Substitutions in a minibinder against a GNAT family acetyltransferase

A phenylalanine on an accessible strand marks the binding site on the target, a GNAT family acetyltransferase from Bacillota. All structures and outcomes described for this 63-residue minibinder are computed from models of the interface, not measured.

Target sequence: MIIQYDLRKKEEYREVENLVRESFWNVYRPGCSEHYVIHVLRDDPAFIKELDFVMEKDGKLIGQNIFMKTIIEADDGRTIDVLTMGPIGITPELKRQGYGKAILDYSLEKAAEMGFAAVLFEGNIGFLWTQRLWLCKQVRNQIP

Starting binder sequence: SKFRRNLFIFPILDGKGGILFYLFVVVFGKNGRELDKEETEDADRIARKVARKISEEKNKLMQ

Backbone model:
């Protein structure tokens, strides 16, 4: 089993959008719009092309993730450059097997290298429960 | 990894007493180090303001 990450190629746009459609179809509502969202966001000036990821298992597309730049105004008037992330799409056959966490971890590591202050993303209750052990370990700070 | 130690989670409310979704905020520390107490409190304050602003904007779009 070989897991690989790469930047999304132009030739993959349709396949990636279809993966996202399948990943979110009927999850939050009848149908979904997440594939349309990633379609239009790709051309937005805030889109971060260097953080436009695909994940492959044995050469087969199984996941994707994207980032947008935004600015937050602090109470003191400072502007802070941050990223929004997502949606994360995972092929339905491989959901809830740790692949979402894998691309999340990879994506955050790459984003941290770029000098932004923070990453914002939305999760659902299921994602929170699934990642509970991971979050507890990180919060407890079990580093040396 | 190091950036996961600076994770904040906020419920985003739908304005009707329910939870619309959860917002995750991962804050990157300087030179990869863990945030100290003052930096954590500052990040928490800013993250809470961000969560409130996002909630307001999402609720406007949901109307």
């Amino acid at each position: 089993m070989i897991i690989q990450y790469d930047l999304r190629k132009k030739e993959e746009y349709r396949e990636v959008e279809n993966l996202v459609r399948e990943s979110f179809w009927n999850v939050y509502r009848p149908g979904c719009s997440e594939h349309y969202v990633i379609h239009v966001l790709r051309d937005d000036p805030a889109f971060i092309k260097e953080l436009d990821f695909v994940m492959e298992k044995d050469g087969k597309l199984i996941g994707q993730n994207i980032f947008m730049k935004t600015i937050i105004e602090a109470d003191d008037g400072r502007t802070i450059d941050v990223l929004t992330m997502g949606p994360i799409g995972i092929t339905p056959e491989l959901k809830r097997q740790g692949y979402g966490k894998a691309i999340l971890d990879y994506s955050l590591e790459k984003a941290a290298e770029m000098g932004f202050a923070a990453v914002l993303f939305e999760g659902n209750i299921g994602f929170l429960w699934t990642q509970r052990l991971w979050l507890c370990k990180q919060v407890r700070n079990q580093i040396p | 990894s190091k950036f996961r130690r600076n994770l904040f989670i906020f419920p985003i409310l739908d304005g009707k007493g329910g939870i619309l979704f959860y917002l995750f905020v991962v804050v990157f520390g300087k030179n990869g180090r863990e945030l100290d107490k003052e930096e954590t409190e500052d990040a928490d304050r800013i993250a809470r303001k961000v969560a409130r602003k996002i909630s307001e904007e999402k609720n406007k779009l949901m109307q």

The binder's second strand pairs with the target through backbone hydrogen bonds, joining binder Y22, F24, V26 and F28 to target G123, F121, V119 and A117, respectively. The binder's helix adds nonpolar contacts and salt bridges. Each variant is compared with its parent sequence, the best design up to that point.

With F to K at position 24 and V to Y at position 27, the binder is predicted to underperform the parent sequence. In the second strand, K24 still meets target F121 but leaves target G123, while Y27 rests against target A117. Losing the ring at position 24 may be costly, although the substitutions are not separated.

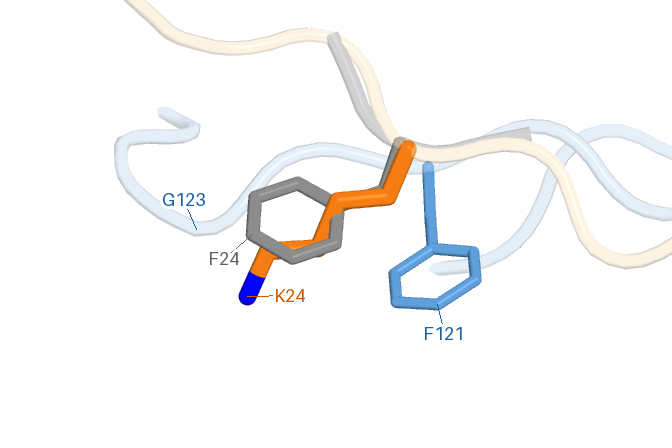
F to K at position 24 near target F121 and G123, with the old binder overlaid on the new pose, the old side chain gray, the new orange and target residues blue. The close-ups each come from a single predicted structure, whose polar contacts are dashed; a bond that most other predictions lack is treated as absent in the text.

Predicted affinity after E to D at position 34 is greatly improved. Neither loop residue touches the target steadily, so direct contacts do not explain the gain. The binder repositions: S1 and K2 form hydrogen bonds to target E109, and F3 trades target L108 for E113. This variant becomes the parent sequence.

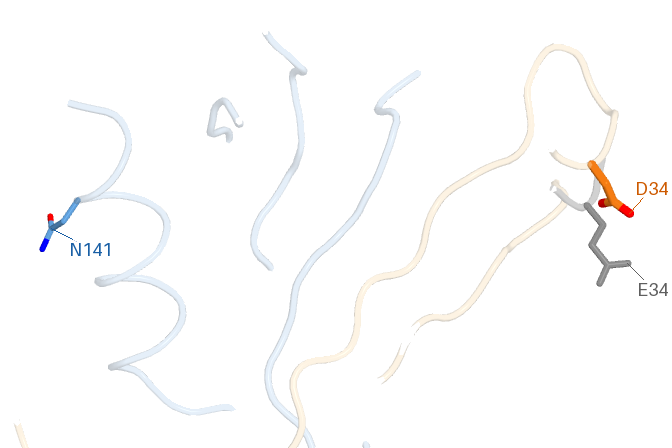
E to D at position 34, with target N141.

If Y to S at position 22 and V to S at position 25 are tested together, they are expected to fall far behind the parent sequence. S22 keeps its backbone bond to target G123 but loses the packing on target N124 and I125, and S25 only grazes target L120. Serine seems too small to cover these surfaces along the strand.

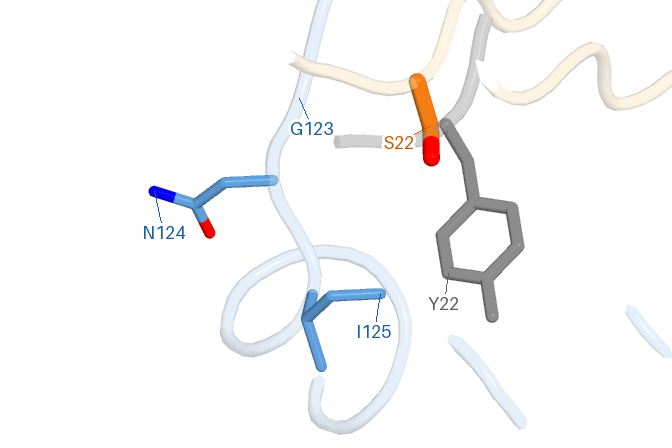
Y to S at position 22, with target G123, N124 and I125.

What S to K at position 1 does is reduce predicted binding. The terminal serine's hydrogen bond to target E109 disappears, and lysine finds no lasting partner despite its complementary charge. As the binder moves, K2 and R5 also lose contacts with that target helix, which may add to the cost.

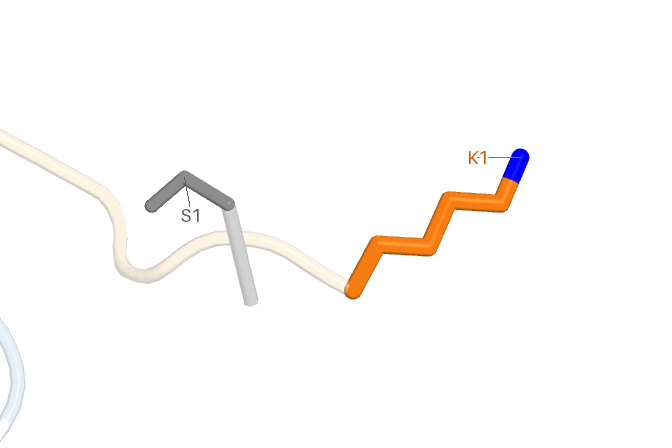
S to K at position 1, with the old binder overlaid on the new pose and no target residue near enough to draw.

Once V to K at position 26 is in the sequence, affinity is predicted to be far lower. The backbone bond to target V119 survives, but valine's packing against target L108 and F121 is gone. A charged side chain probably suits this nonpolar patch poorly.

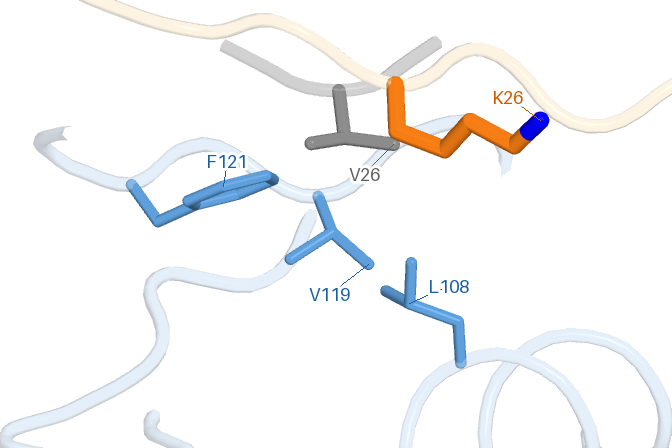
V to K at position 26, with target L108, V119 and F121.

For V to L at position 26 with L to F at position 61, the computed verdict on binding is strongly unfavorable. L26 retains target L108 and V119 but loses F121, while helix position 61 has no stable contact in either form. Valine's compact, strand-favoring shape may matter beyond its hydrophobicity, though the second substitution could contribute.

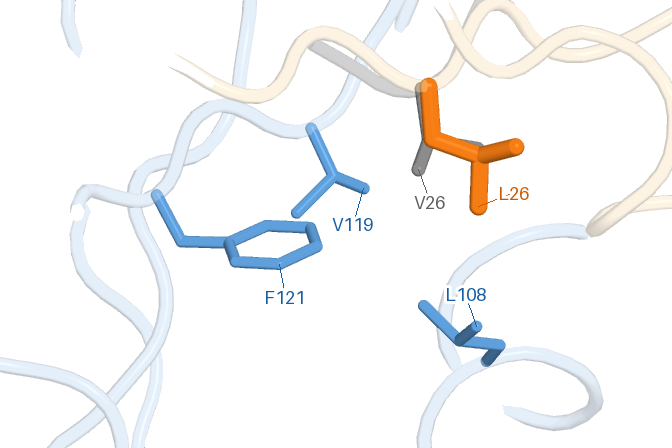
V to L at position 26, with target L108, V119 and F121.

With F to L at position 21 and F to R at position 28, the modelled binder falls far short of the parent sequence. In the parent, F21 lies against target E122, and F28 sits among target L108, A111, A112, A118 and V119. The variant cannot be placed reliably, so a mismatch between arginine and this nonpolar pocket is only an inference.

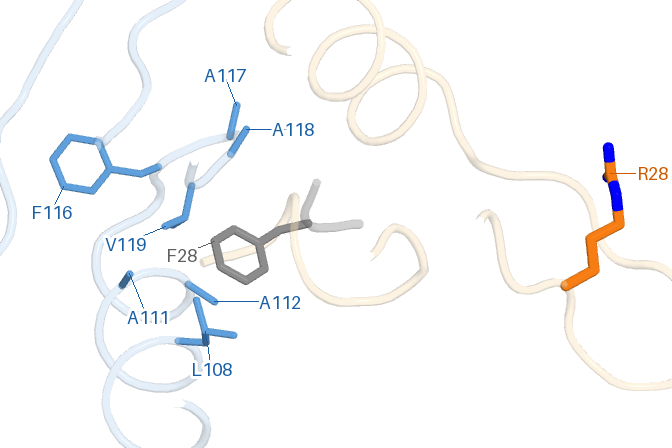
F to R at position 28, overlaid on the parent's pose, with target residues including L108, A112 and V119.

Computed affinity after K to R at position 2 and F to I at position 28 is sharply reduced. R2 replaces a backbone hydrogen bond to target E109 with a salt bridge. I28 stays in the pocket but packs on target F116 and A117 instead of L108 and A118. Isoleucine may lack the ring's reach, although neither substitution is isolated.

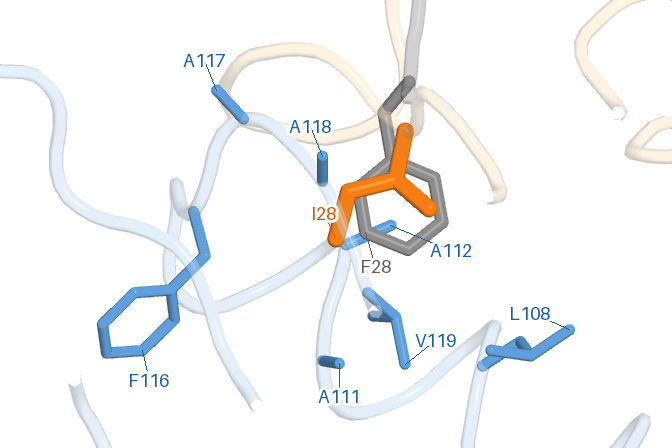
F to I at position 28, with target residues including L108, F116 and A117.

If I to G at position 9 is tested, the prediction puts it far behind the parent sequence. Neither residue holds a steady target contact in this comparison. Glycine may loosen the binder's first strand, consistent with an altered pose in which S1 and R5 lose hydrogen bonds to target E109 and D105.

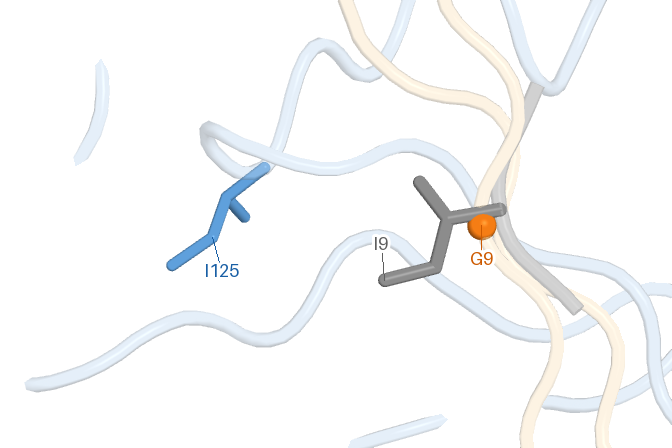
I to G at position 9, with target I125.

The joint effect of F to K at position 3 and R to D at position 5 is to reduce predicted binding. In the parent, F3 covers target E109, A112 and E113, and R5 forms salt bridges with target D105 and E109. Neither replacement engages the target, and aspartate is plausibly repelled by this acidic helix.

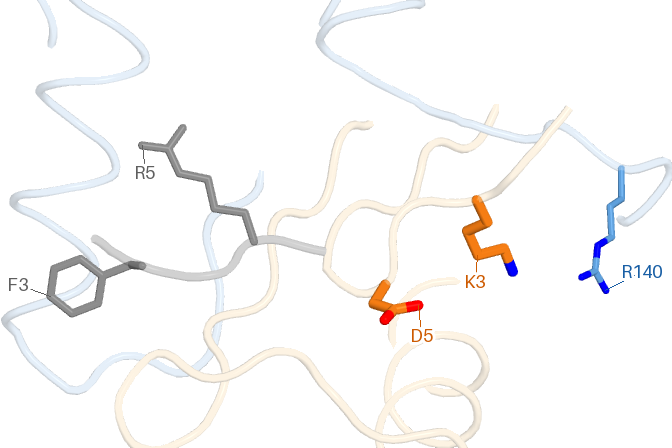
F to K at position 3 and R to D at position 5, with target R140 and the old binder overlaid on the new pose.

Once A to F at position 47 and K to N at position 49 are in the binder's helix, affinity is expected to be higher. F47 reaches target V82, A118 and L120, where alanine had no regular contact, while N49 gives up the salt bridge to target D75. The added nonpolar packing probably outweighs that loss. Both substitutions are carried forward.

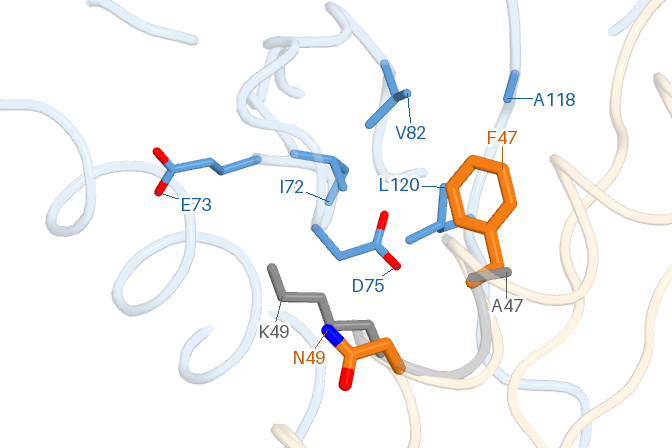
A to F at position 47 and K to N at position 49, with target residues including D75, V82, A118 and L120.

For F to Y at position 24, the predicted binding verdict is neutral. Tyrosine preserves the backbone bond to target F121 and the packing on target F121 and G123. Either ring appears to serve, and the parent sequence keeps F24.

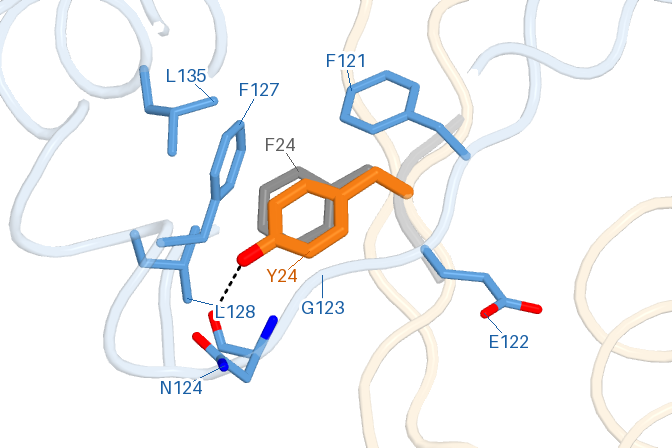
F to Y at position 24 near target F121, G123, F127 and L128, with the old binder overlaid on the new pose.

With F to R at position 28 alone, the binder is predicted to bind far more weakly than the parent sequence. Arginine keeps the backbone bond to target A117 and gains a salt bridge to target E109, but within the pocket it packs only on target A112. The charge pair apparently cannot replace the ring's nonpolar contacts.

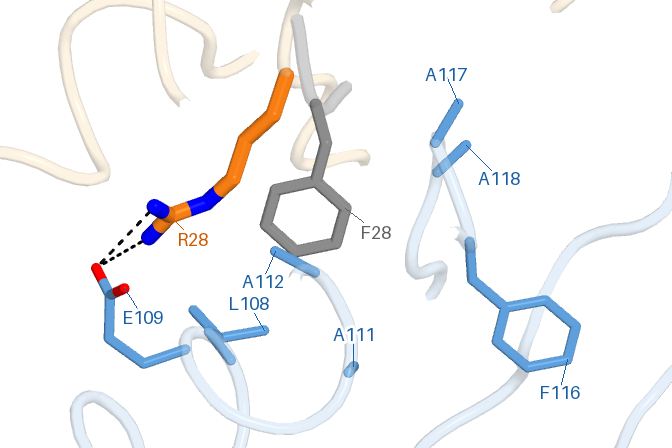
F to R at position 28, with target residues including L108, E109, A112 and A117.

Modelled affinity after F to S at position 28 and I to H at position 46 is greatly reduced. The variant removes both the pocket-filling ring and a helix side chain that rests on target A74 and I80. More polar residues probably suit these surfaces poorly, but no dependable arrangement of the complex emerges to confirm this.

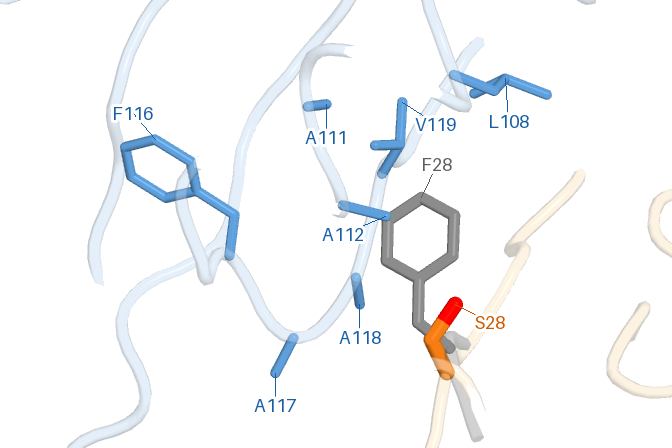
F to S at position 28, overlaid on the parent's pose, with target residues including L108, A112 and V119.

If F to S at position 21 and N to K at position 49 are tested together, they are predicted to come out ahead of the parent sequence. S21 adds a hydrogen bond to target E122, which phenylalanine only leaned against, and K49 restores the salt bridge to target D75. Both suit their acidic partners, and binder N6 and L7 also gain contacts with target R140 and C136, respectively. The pair is carried forward.

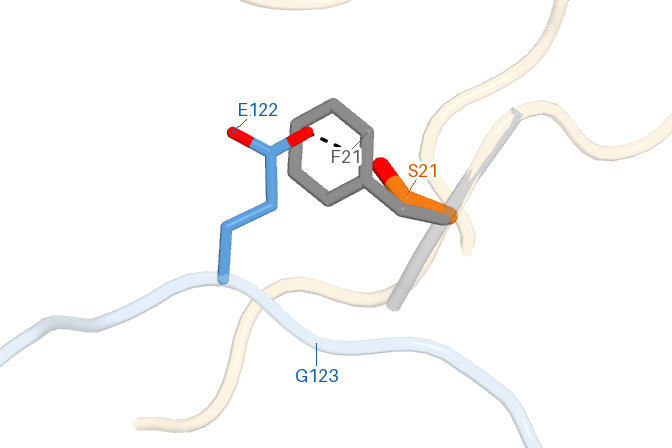
F to S at position 21 near target E122 and G123, with the old binder overlaid on the new pose.

What I to P at position 9 and L to I at position 35 do is weaken computed binding. In this parent, I9 touches target L128 and I143 and makes a backbone hydrogen bond to target N141, while loop residue L35 makes one to target R140. All these contacts vanish. Proline, lacking an amide hydrogen, may disrupt the first strand, although its share is unresolved.

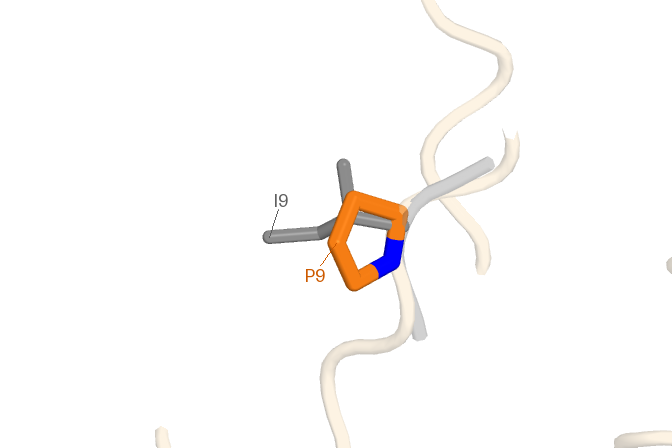
I to P at position 9, with the old binder overlaid on the new pose and no target residue near enough to draw.

Once K to E at position 30 and D to K at position 34 are in the sequence, predicted affinity is essentially unchanged. D34 only brushes target Q138 and R140, and K30, E30 and K34 have no persistent partners. These loop positions tolerate the paired reversal, suggesting that the earlier gain does not require a negative charge at position 34. The parent sequence is retained.

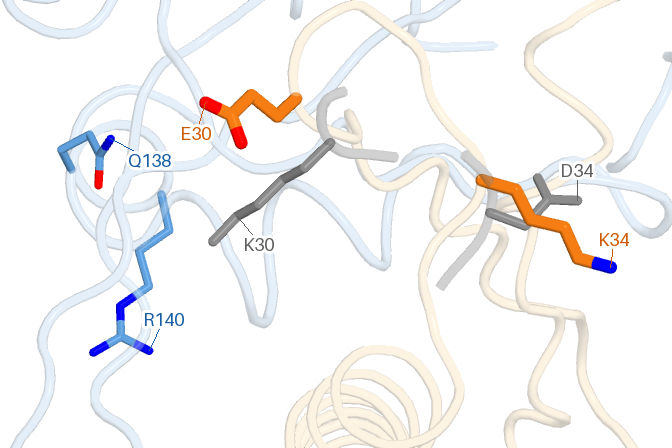
K to E at position 30 and D to K at position 34, with target Q138 and R140.

For N to F at position 6 with T to E at position 40, the computed binding verdict is neutral. N6 in the first strand and T40 in the helix both contact target R140, whereas neither replacement does. Those contacts appear dispensable, and the parent sequence stands.

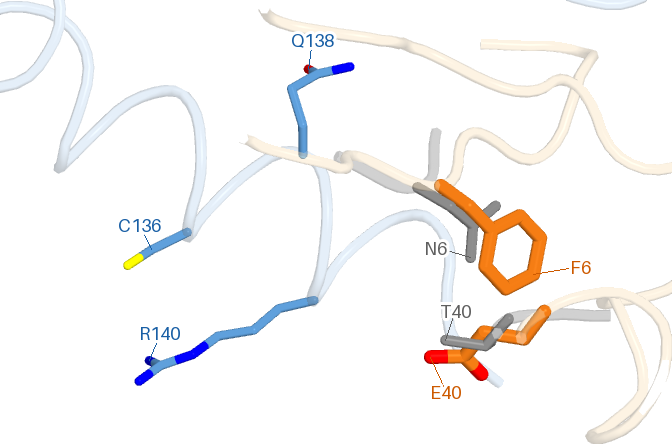
N to F at position 6 and T to E at position 40, with target C136, Q138 and R140.

The best design overall carries F to S at position 21, E to D at position 34 and A to F at position 47, with position 49 back at its original lysine. It is predicted to bind far better than the starting design, and its interface is modelled with confidence.

Final binder sequence: SKFRRNLFIFPILDGKGGILSYLFVVVFGKNGRDLDKEETEDADRIFRKVARKISEEKNKLMQ

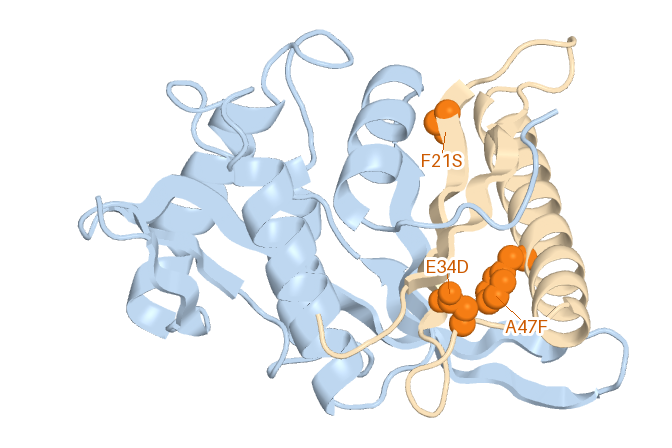
The final complex, with the target pale blue, the binder pale orange and side chains that differ from the start as orange spheres.

The predictions favor a binder strand paired with target A117 to G123 and carrying closely fitted side chains. The clearest preferences are phenylalanine at position 28, in the pocket around target L108 and A112, and valine at position 26, against target F121. Paired substitutions also suggest aromatic rings at positions 22 and 24, nonpolar residues at 25 and 46, and a large hydrophobic residue at 47 against target V82 and L120.

Around this core, the favored designs offer polar partners to the target's acids: binder S1 and R5 for the helix bearing target D105 and E109, S21 for target E122, and K49 for target D75. They also keep F3 against that helix and prefer aspartate to glutamate at position 34, for reasons direct contacts leave open. The predictions argue against charged residues at positions 26 and 28, against glycine and probably proline at position 9, and against assuming that one hydrophobic side chain can stand in for another.